Student: What is the starting design, and how does it sit on its target?

The target, a response regulator from Alphaproteobacteria: MRTSLNLAPASSHAERSRPANDDPVRRGGDDSGPATILVVEDEVLIRLAVADYLRTCGYRVLEASTGEEAQAVFGNDEHIEVLLTDIDLGRGMNGFELARWARGQHPNVRIMLTSGVSRMAQTAGELCELPLFKKPYPHEQLAEEIRRRLNAMRHAGPGD

The starting minibinder: PTLIEAENAFFALQSERFKALKEVERKGFVTEEEKRQIKSYNERYLELAAEVQEKEREYEAANQ

This is the structural model for those sequences.
């Protein structure tokens, strides 16, 4: 099974193709706070690590573990500028369904769909390369740390 | 279709394709009907991706 395909190159443009959207730097209602990212990921270790990385970089980060929780976060009248979601959210709504809903309800949100730890870490790194932000460390290191923690959990002794 | 409508159709197709692939992964085999379904999704993927790109260009041109 080919589940490692990220979105086709065209889909990354489509997901970010809020057309001719203003440069997000200072056009969004001139809000004085940092840009807000909603991170949607069902695996807690991945979600916390990615959220911490983005916060250290300078973003305000909101978290959700399901698509339904993400919808509720949008409903709290948050100024969410980026939706970063894994495609596989376990049970319930998947990331494509969440993206479809978000596009219909919040057309100005940038949608970034990821598949797997490496892609989510890379996307977090790309967000921290925008002009007003600075990577806290290379995204490859973020991916390695996440994998190390997941692997340690899988190799917990059989007597547990 | 508008850009939003084209994007919605694309996301809906991708969601159905993802669900089909997850079911094959869960059960560990693929039926002939599932092979045909996935092939159909892949063909429609190309059509819908092209439509989204075209609507993106149209929207950008109209907002120059």
């Amino acid at each position: 099974m080919r589940t490692s395909l990220n979105l086709a190159p065209a889909s990354s443009h489509a997901e970010r193709s809020r057309p001719a959207n203003d440069d997000p730097v200072r056009r969004g209602g001139d809000d004085s706070g940092p840009a807000t990212i909603l991170v949607v990921e069902d695996e807690v270790l991945i979600r916390l690590a990615v959220a911490d990385y983005l916060r250290t970089c300078g973003y305000r980060v909101l978290e959700a573990s399901t698509g339904e929780e993400a919808q509720a976060v949008f409903g709290n009248d948050e100024h969410i500028e980026v939706l970063l979601t894994d495609i596989d959210l376990g049970r319930g709504m998947n990331g494509f369904e969440l993206a479809r809903w978000a596009r219909g309800q919040h057309p100005n949100v940038r949608i970034m769909l990821t598949s797997g730890v490496s892609r989510m870490a890379q996307t977090a790194g790309e967000l921290c390369e925008l002009p007003l932000f600075k990577k806290p460390y290379p995204h490859e290191q973020l991916a390695e740390e996440i994998r190390r923690r997941l692997n340690a959990m899988r190799h917990a002794g059989p007597g547990d | 279709p508008t850009l939003i409508e084209a994007e919605n159709a694309f996301f809906a197709l991708q969601s159905e394709r993802f669900k089909a692939l997850k079911e094959v992964e869960r059960k560990g085999f693929v039926t002939e009907e599932e092979k045909r379904q996935i092939k159909s999704y892949n063909e429609r993927y190309l059509e819908l991706a092209a439509e989204v790109q075209e609507k993106e260009r149209e929207y950008e041109a109209a907002n120059q």

Tutor: All the structures and changes in binding here are computed; none is measured. The binder has 64 residues and meets the target mainly through its first helix. Its Phe11 rests against target Ala99 and Arg100, its Asn8 against Arg100, and its Gln14 against Phe96. Binder Phe18 lies among target Ile87, Asp88, Asn94 and Phe96.

Polar contacts run alongside. Binder Ser15 hydrogen-bonds to target Asn94 and Glu97, while binder Glu7, Lys19 and Lys22 form salt bridges with target Arg103, Glu97 and Asp88, respectively. On the second helix, Gln53 meets target Ala10. Each round compares a mutation in the binder with the reference, the best design so far.

Student: What does I4T do?

Tutor: It is predicted to diminish binding. Ile4, early in the first helix, has no stable contact with the target, yet the threonine variant cannot be placed reliably. The contacts do not explain this, though threonine's lower helix preference may matter.

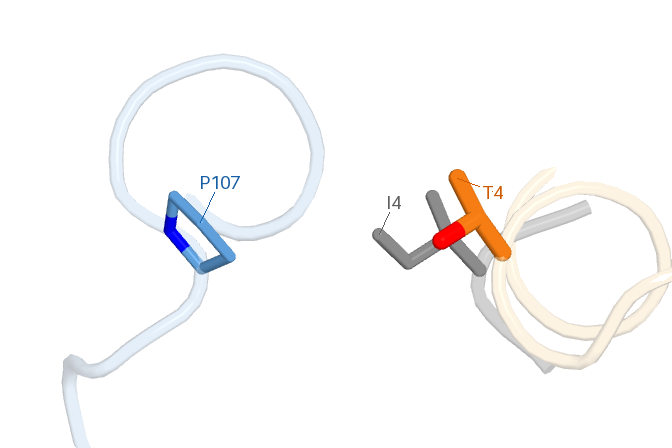
I4T near target Pro107, overlaid on the earlier pose, with the old side chain gray, the new one orange and target residues blue. Here and below, any dashes link polar atoms that lie close in one sampled model; the description keeps to bonds found in a majority of the models.

Student: How about Y59F, on the second helix?

Tutor: The modelled interaction stays about the same. Tyr59 has no lasting partner, and phenylalanine only grazes target Ala14 as the binder shifts. The hydroxyl seems dispensable, and the starting design remains the reference.

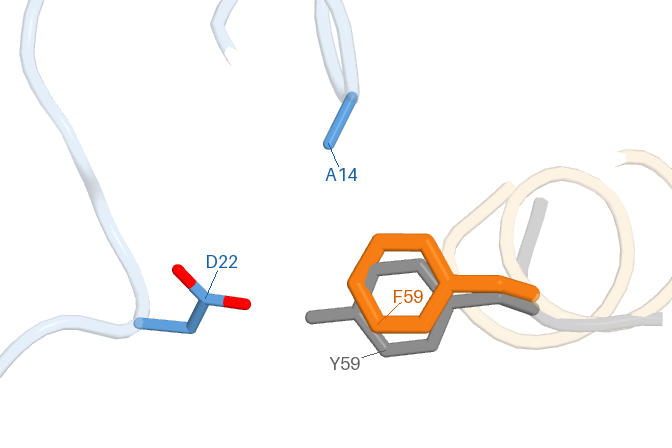
Y59F with target Ala14 and Asp22, the old binder overlaid on the new pose.

Student: And Y59H at the same position?

Tutor: Predicted binding is essentially unchanged. Histidine brushes target Met1, and in the altered pose binder Phe11 also reaches target Leu113. That extra hydrophobic contact brings no net gain, so the mutation is left behind.

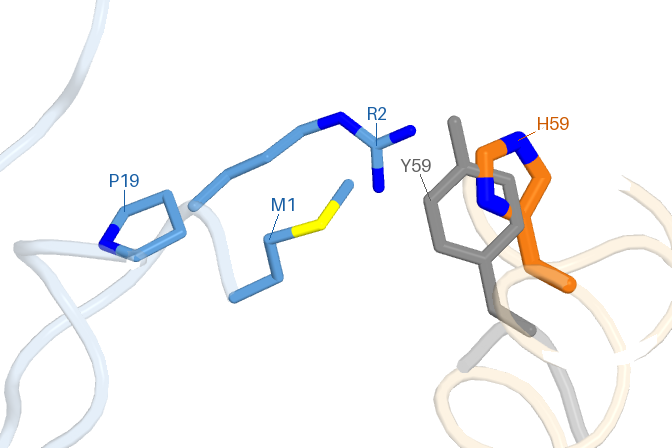
Y59H with target Met1, Arg2 and Pro19.

Student: What happens with E56W?

Tutor: The modelled interaction gets weaker. Glu56, on the second helix, makes no consistent contact, and with tryptophan the binder's position becomes uncertain. A large ring may be hard to accommodate here, but that is an inference.

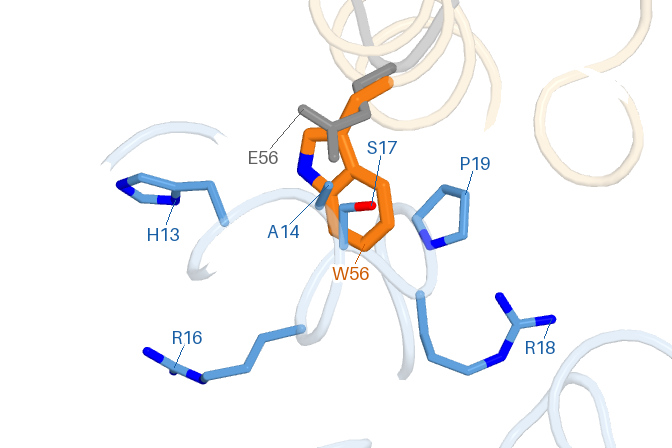
E56W overlaid on the earlier pose, beside the target stretch from His13 to Pro19.

Student: What about E7Q?

Tutor: This mutation is predicted to diminish binding. Glu7 pairs with target Arg103, and glutamine keeps its shape but lacks its negative charge. No dependable pose emerges, plausibly because the salt bridge helps anchor this end of the helix.

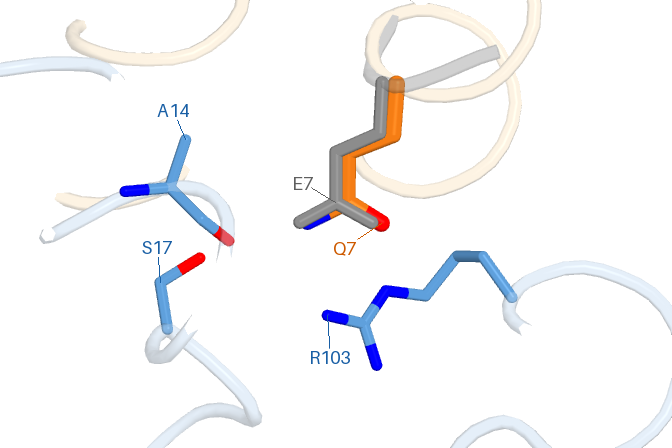
E7Q overlaid on the earlier pose, with target Ala14, Ser17 and Arg103.

Student: How does Y45L fare?

Tutor: The modelled interaction weakens. Tyr45, on the second helix, only skims target Ala8, and the leucine variant has no clear placement. Such a faint contact hardly accounts for the loss.

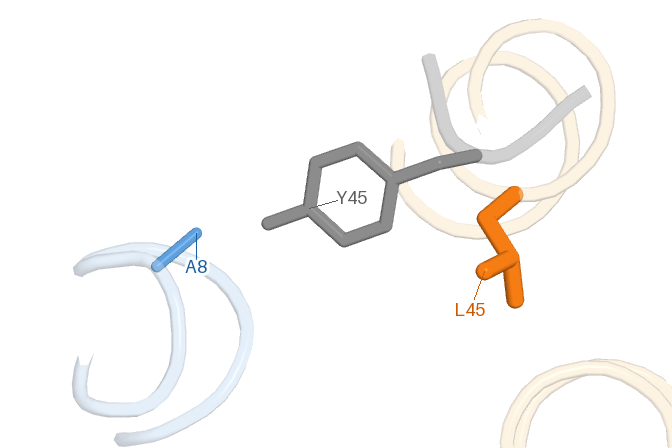
Y45L overlaid on the earlier pose, with target Ala8.

Student: What comes of E56Y?

Tutor: It is predicted to diminish binding. As with tryptophan, replacing a glutamate that has no steady partner leaves the pose unresolved. Either aromatic bulk or the lost charge could be responsible.

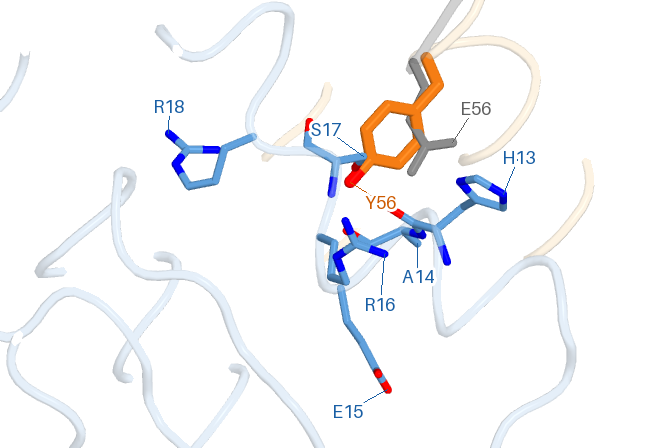
E56Y overlaid on the earlier pose, beside target residues His13 through Arg18.

Student: And S15M, in the middle of the first helix?

Tutor: The modelled interaction becomes weaker. Ser15 hydrogen-bonds to target Asn94 and Glu97, whereas the methionine variant finds no convincing fit. Methionine lacks the hydroxyl and probably takes up too much room in this polar spot.

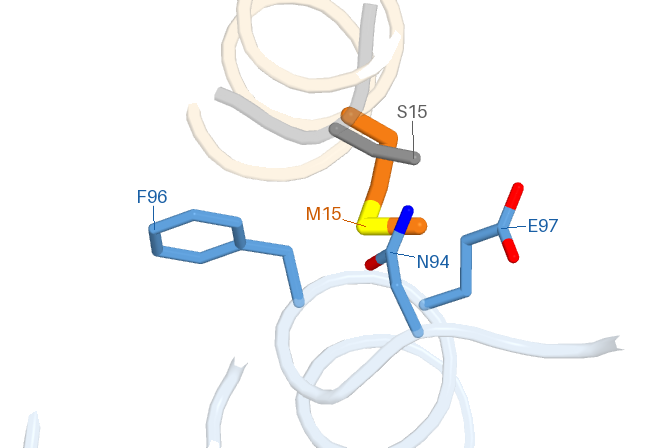
S15M overlaid on the earlier pose, with target Asn94, Phe96 and Glu97.

Student: What does E56Q do?

Tutor: It leaves predicted binding roughly level. Glutamine lightly touches target Ser17, the binder moves, and its Phe11 picks up target Leu113. Since removing the charge is tolerated, the aromatic mutations here more likely suffer from their size or hydrophobicity. The reference stays.

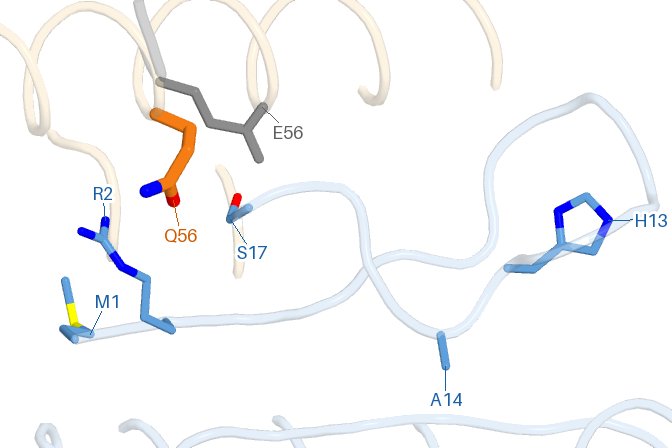
E56Q with target Met1, Arg2, His13, Ala14 and Ser17.

Student: How about Y59M?

Tutor: The modelled interaction holds about steady. The pose changes, but methionine, like tyrosine, has no persistent contact. With phenylalanine and histidine also neutral, position 59 appears to contribute little, and it keeps its tyrosine.

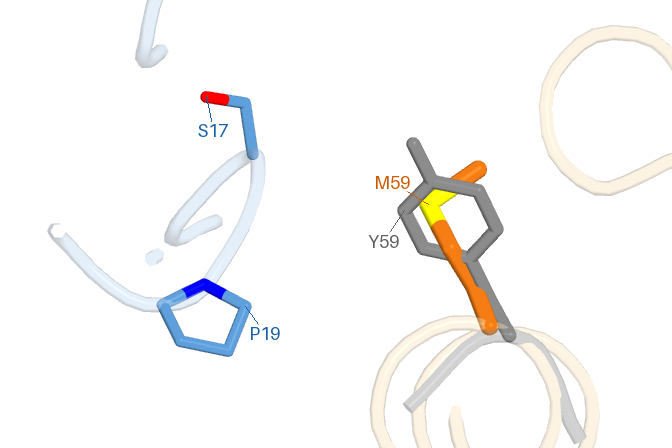
Y59M with target Ser17 and Pro19.

Student: What is the effect of F11Q?

Tutor: It is predicted to diminish binding. Phe11 lies against target Ala99 and Arg100, and with glutamine the complex has no trustworthy arrangement. A polar amide is presumably a poor substitute for a ring that can cover alanine's methyl group and arginine's hydrocarbon stem.

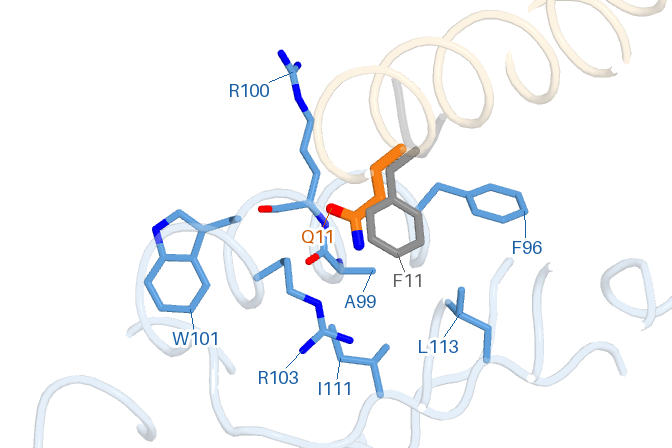
F11Q overlaid on the earlier pose, with target residues including Phe96, Ala99, Arg100 and Leu113.

Student: And E7Y?

Tutor: The modelled interaction gets weaker, and the binder's placement is in doubt. Tyrosine can stack against arginine, but it cannot reproduce Glu7's salt bridge to target Arg103. Together with E7Q, this points to the charge as the useful feature.

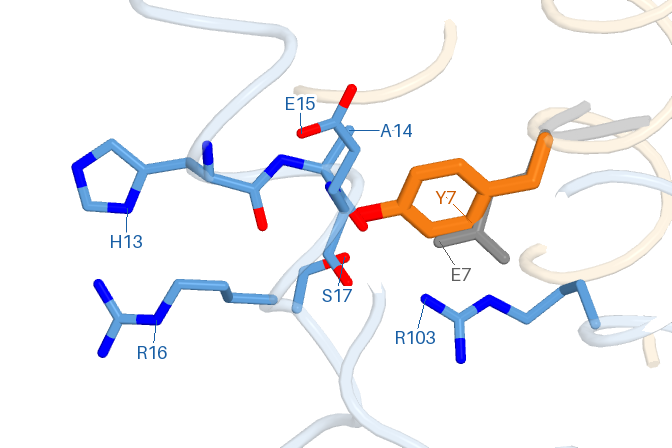
E7Y overlaid on the earlier pose, with target Arg103 and His13 through Ser17.

Student: What happens with A12D?

Tutor: It is predicted to boost binding greatly. Ala12, on the first helix, only just reaches target Arg100. In a shifted pose, aspartate presses against that arginine and forms a salt bridge with it. Giving the positive charge a close partner probably explains the gain, and this design becomes the reference.

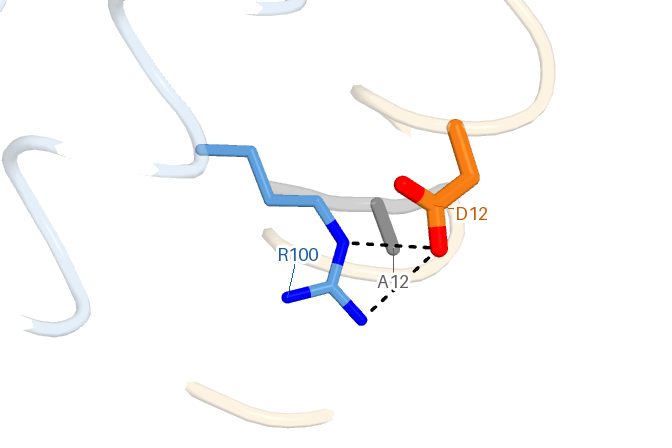
A12D with target Arg100.

Student: What does E7Q do with Asp12 in place?

Tutor: The modelled interaction again weakens. This time there is a pose, though a displaced one, in which Gln7 merely brushes target Ala8 and Arg103. The salt bridge is gone, suggesting that the acid facing Arg100 does not make the one facing Arg103 redundant.

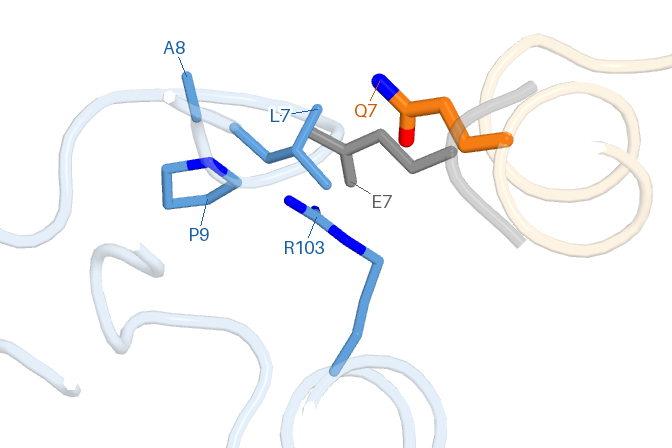
E7Q with target Leu7, Ala8, Pro9 and Arg103.

Student: How does F18I fare?

Tutor: It is predicted to diminish binding sharply. Phe18 nestles among target Ile87, Asp88, Asn94 and Phe96, while the isoleucine variant cannot be positioned with any certainty. Hydrophobicity alone seems insufficient: a shorter, branched side chain probably cannot fill the space as the flat ring does.

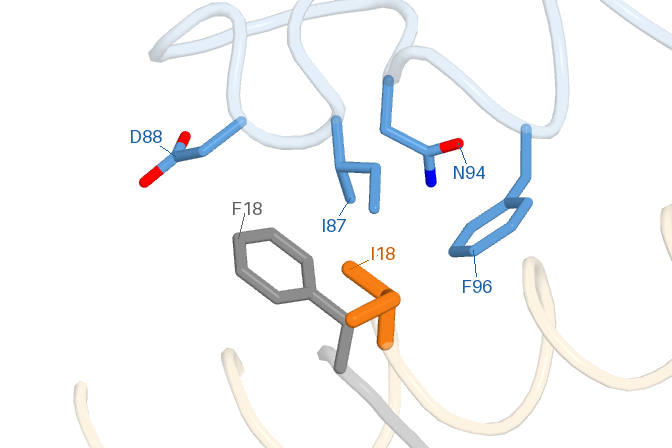
F18I with target Ile87, Asp88, Asn94 and Phe96.

Student: What about N8M?

Tutor: The modelled interaction gets stronger. Binder Asn8 leans only on target Arg100; as the pose adjusts, methionine extends across Arg100, Arg103 and Gly104. Its flexible, nonpolar chain likely suits the arginine stems and the room left by glycine. The reference now carries N8M/A12D.

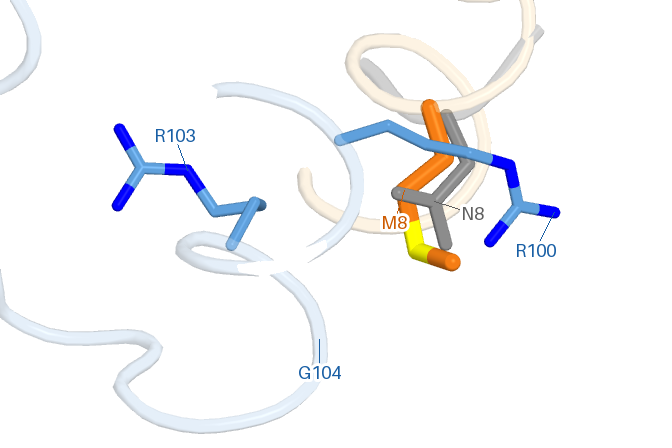
N8M with target Arg100, Arg103 and Gly104, the old binder overlaid on the new pose.

Student: And S15F?

Tutor: The modelled interaction becomes much weaker. In the reference, Ser15 hydrogen-bonds to target Asn94, and with phenylalanine no reliable pose is found. Like methionine, it removes the hydroxyl and adds bulk, so these mutations cannot tell us which matters more.

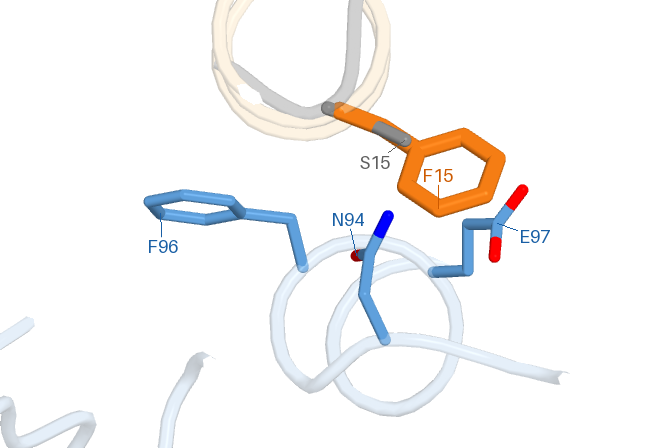
S15F overlaid on the earlier pose, with target Asn94, Phe96 and Glu97.

Student: What comes of Y45A?

Tutor: It is predicted to boost binding, and it is kept. Tyr45 rests against target Ala8 in the reference, while alanine has no steady contact and the binder repositions. Lost contact does not itself explain a gain; perhaps a small side chain lets the binder settle better. Leucine, which fared worse, is larger and was tried on the starting design, so the comparison is imperfect.

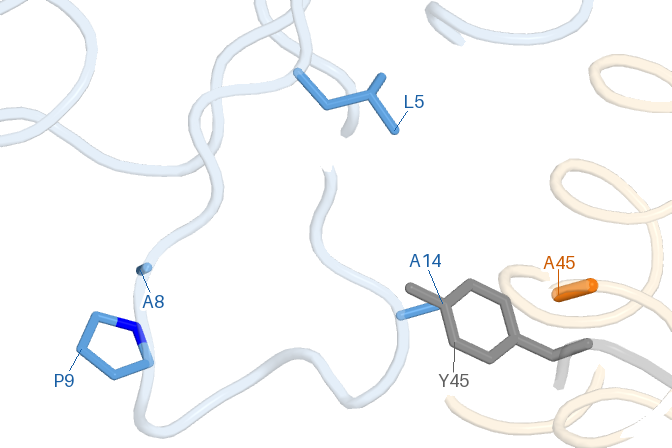
Y45A with target Leu5, Ala8, Pro9 and Ala14.

Student: Which design is best overall?

Tutor: The one carrying N8M/A12D/Y45A. Its modelled interaction is far stronger than the starting design's, and its interface is predicted with confidence.

Its sequence: PTLIEAEMAFFDLQSERFKALKEVERKGFVTEEEKRQIKSYNERALELAAEVQEKEREYEAANQ

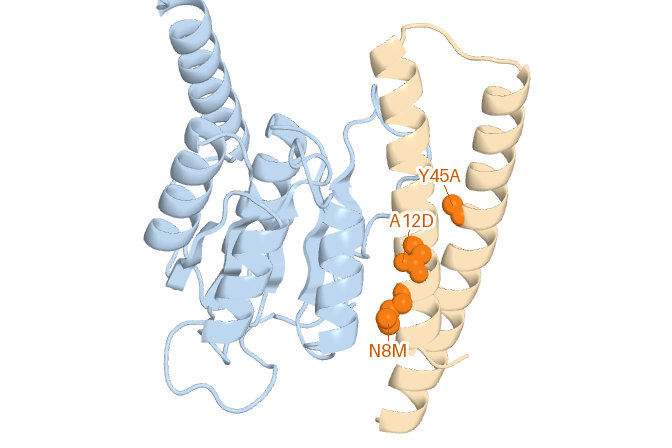
The final complex, with the target pale blue, the binder pale orange and the side chains changed by N8M/A12D/Y45A as orange spheres.

Student: So what does this target want from a binder?

Tutor: The predictions favor a helix laid along the target surface from Asn94 to Gly104, with acids at binder positions 7 and 12 to meet target Arg103 and Arg100. They favor methionine at 8, over target Arg100 and Gly104, and phenylalanines at 11 and 18. In the final model, Phe11 covers target Ala99, Arg100, Ile111 and Leu113, and Phe18 sits among Ile87, Asp88, Asn94 and Phe96. Between the rings, position 15 does best as a small serine that hydrogen-bonds to target Asn94.

Binder Ile4, which ends up against target Arg103, is preferred to threonine. Binder Lys19 and Lys22 pair with target Glu97 and Asp88, and binder Phe10, Gln14 and Arg17 touch target Leu5, Phe96 and His13, respectively, though no round tests these positions.

On the second helix, the predictions favor alanine at 45 and tolerate several side chains at 59. They argue against leucine at 45, aromatics at 56, removing the charge at 7, adding nonpolar bulk at 15, and trading the rings at 11 and 18 for glutamine and isoleucine, respectively.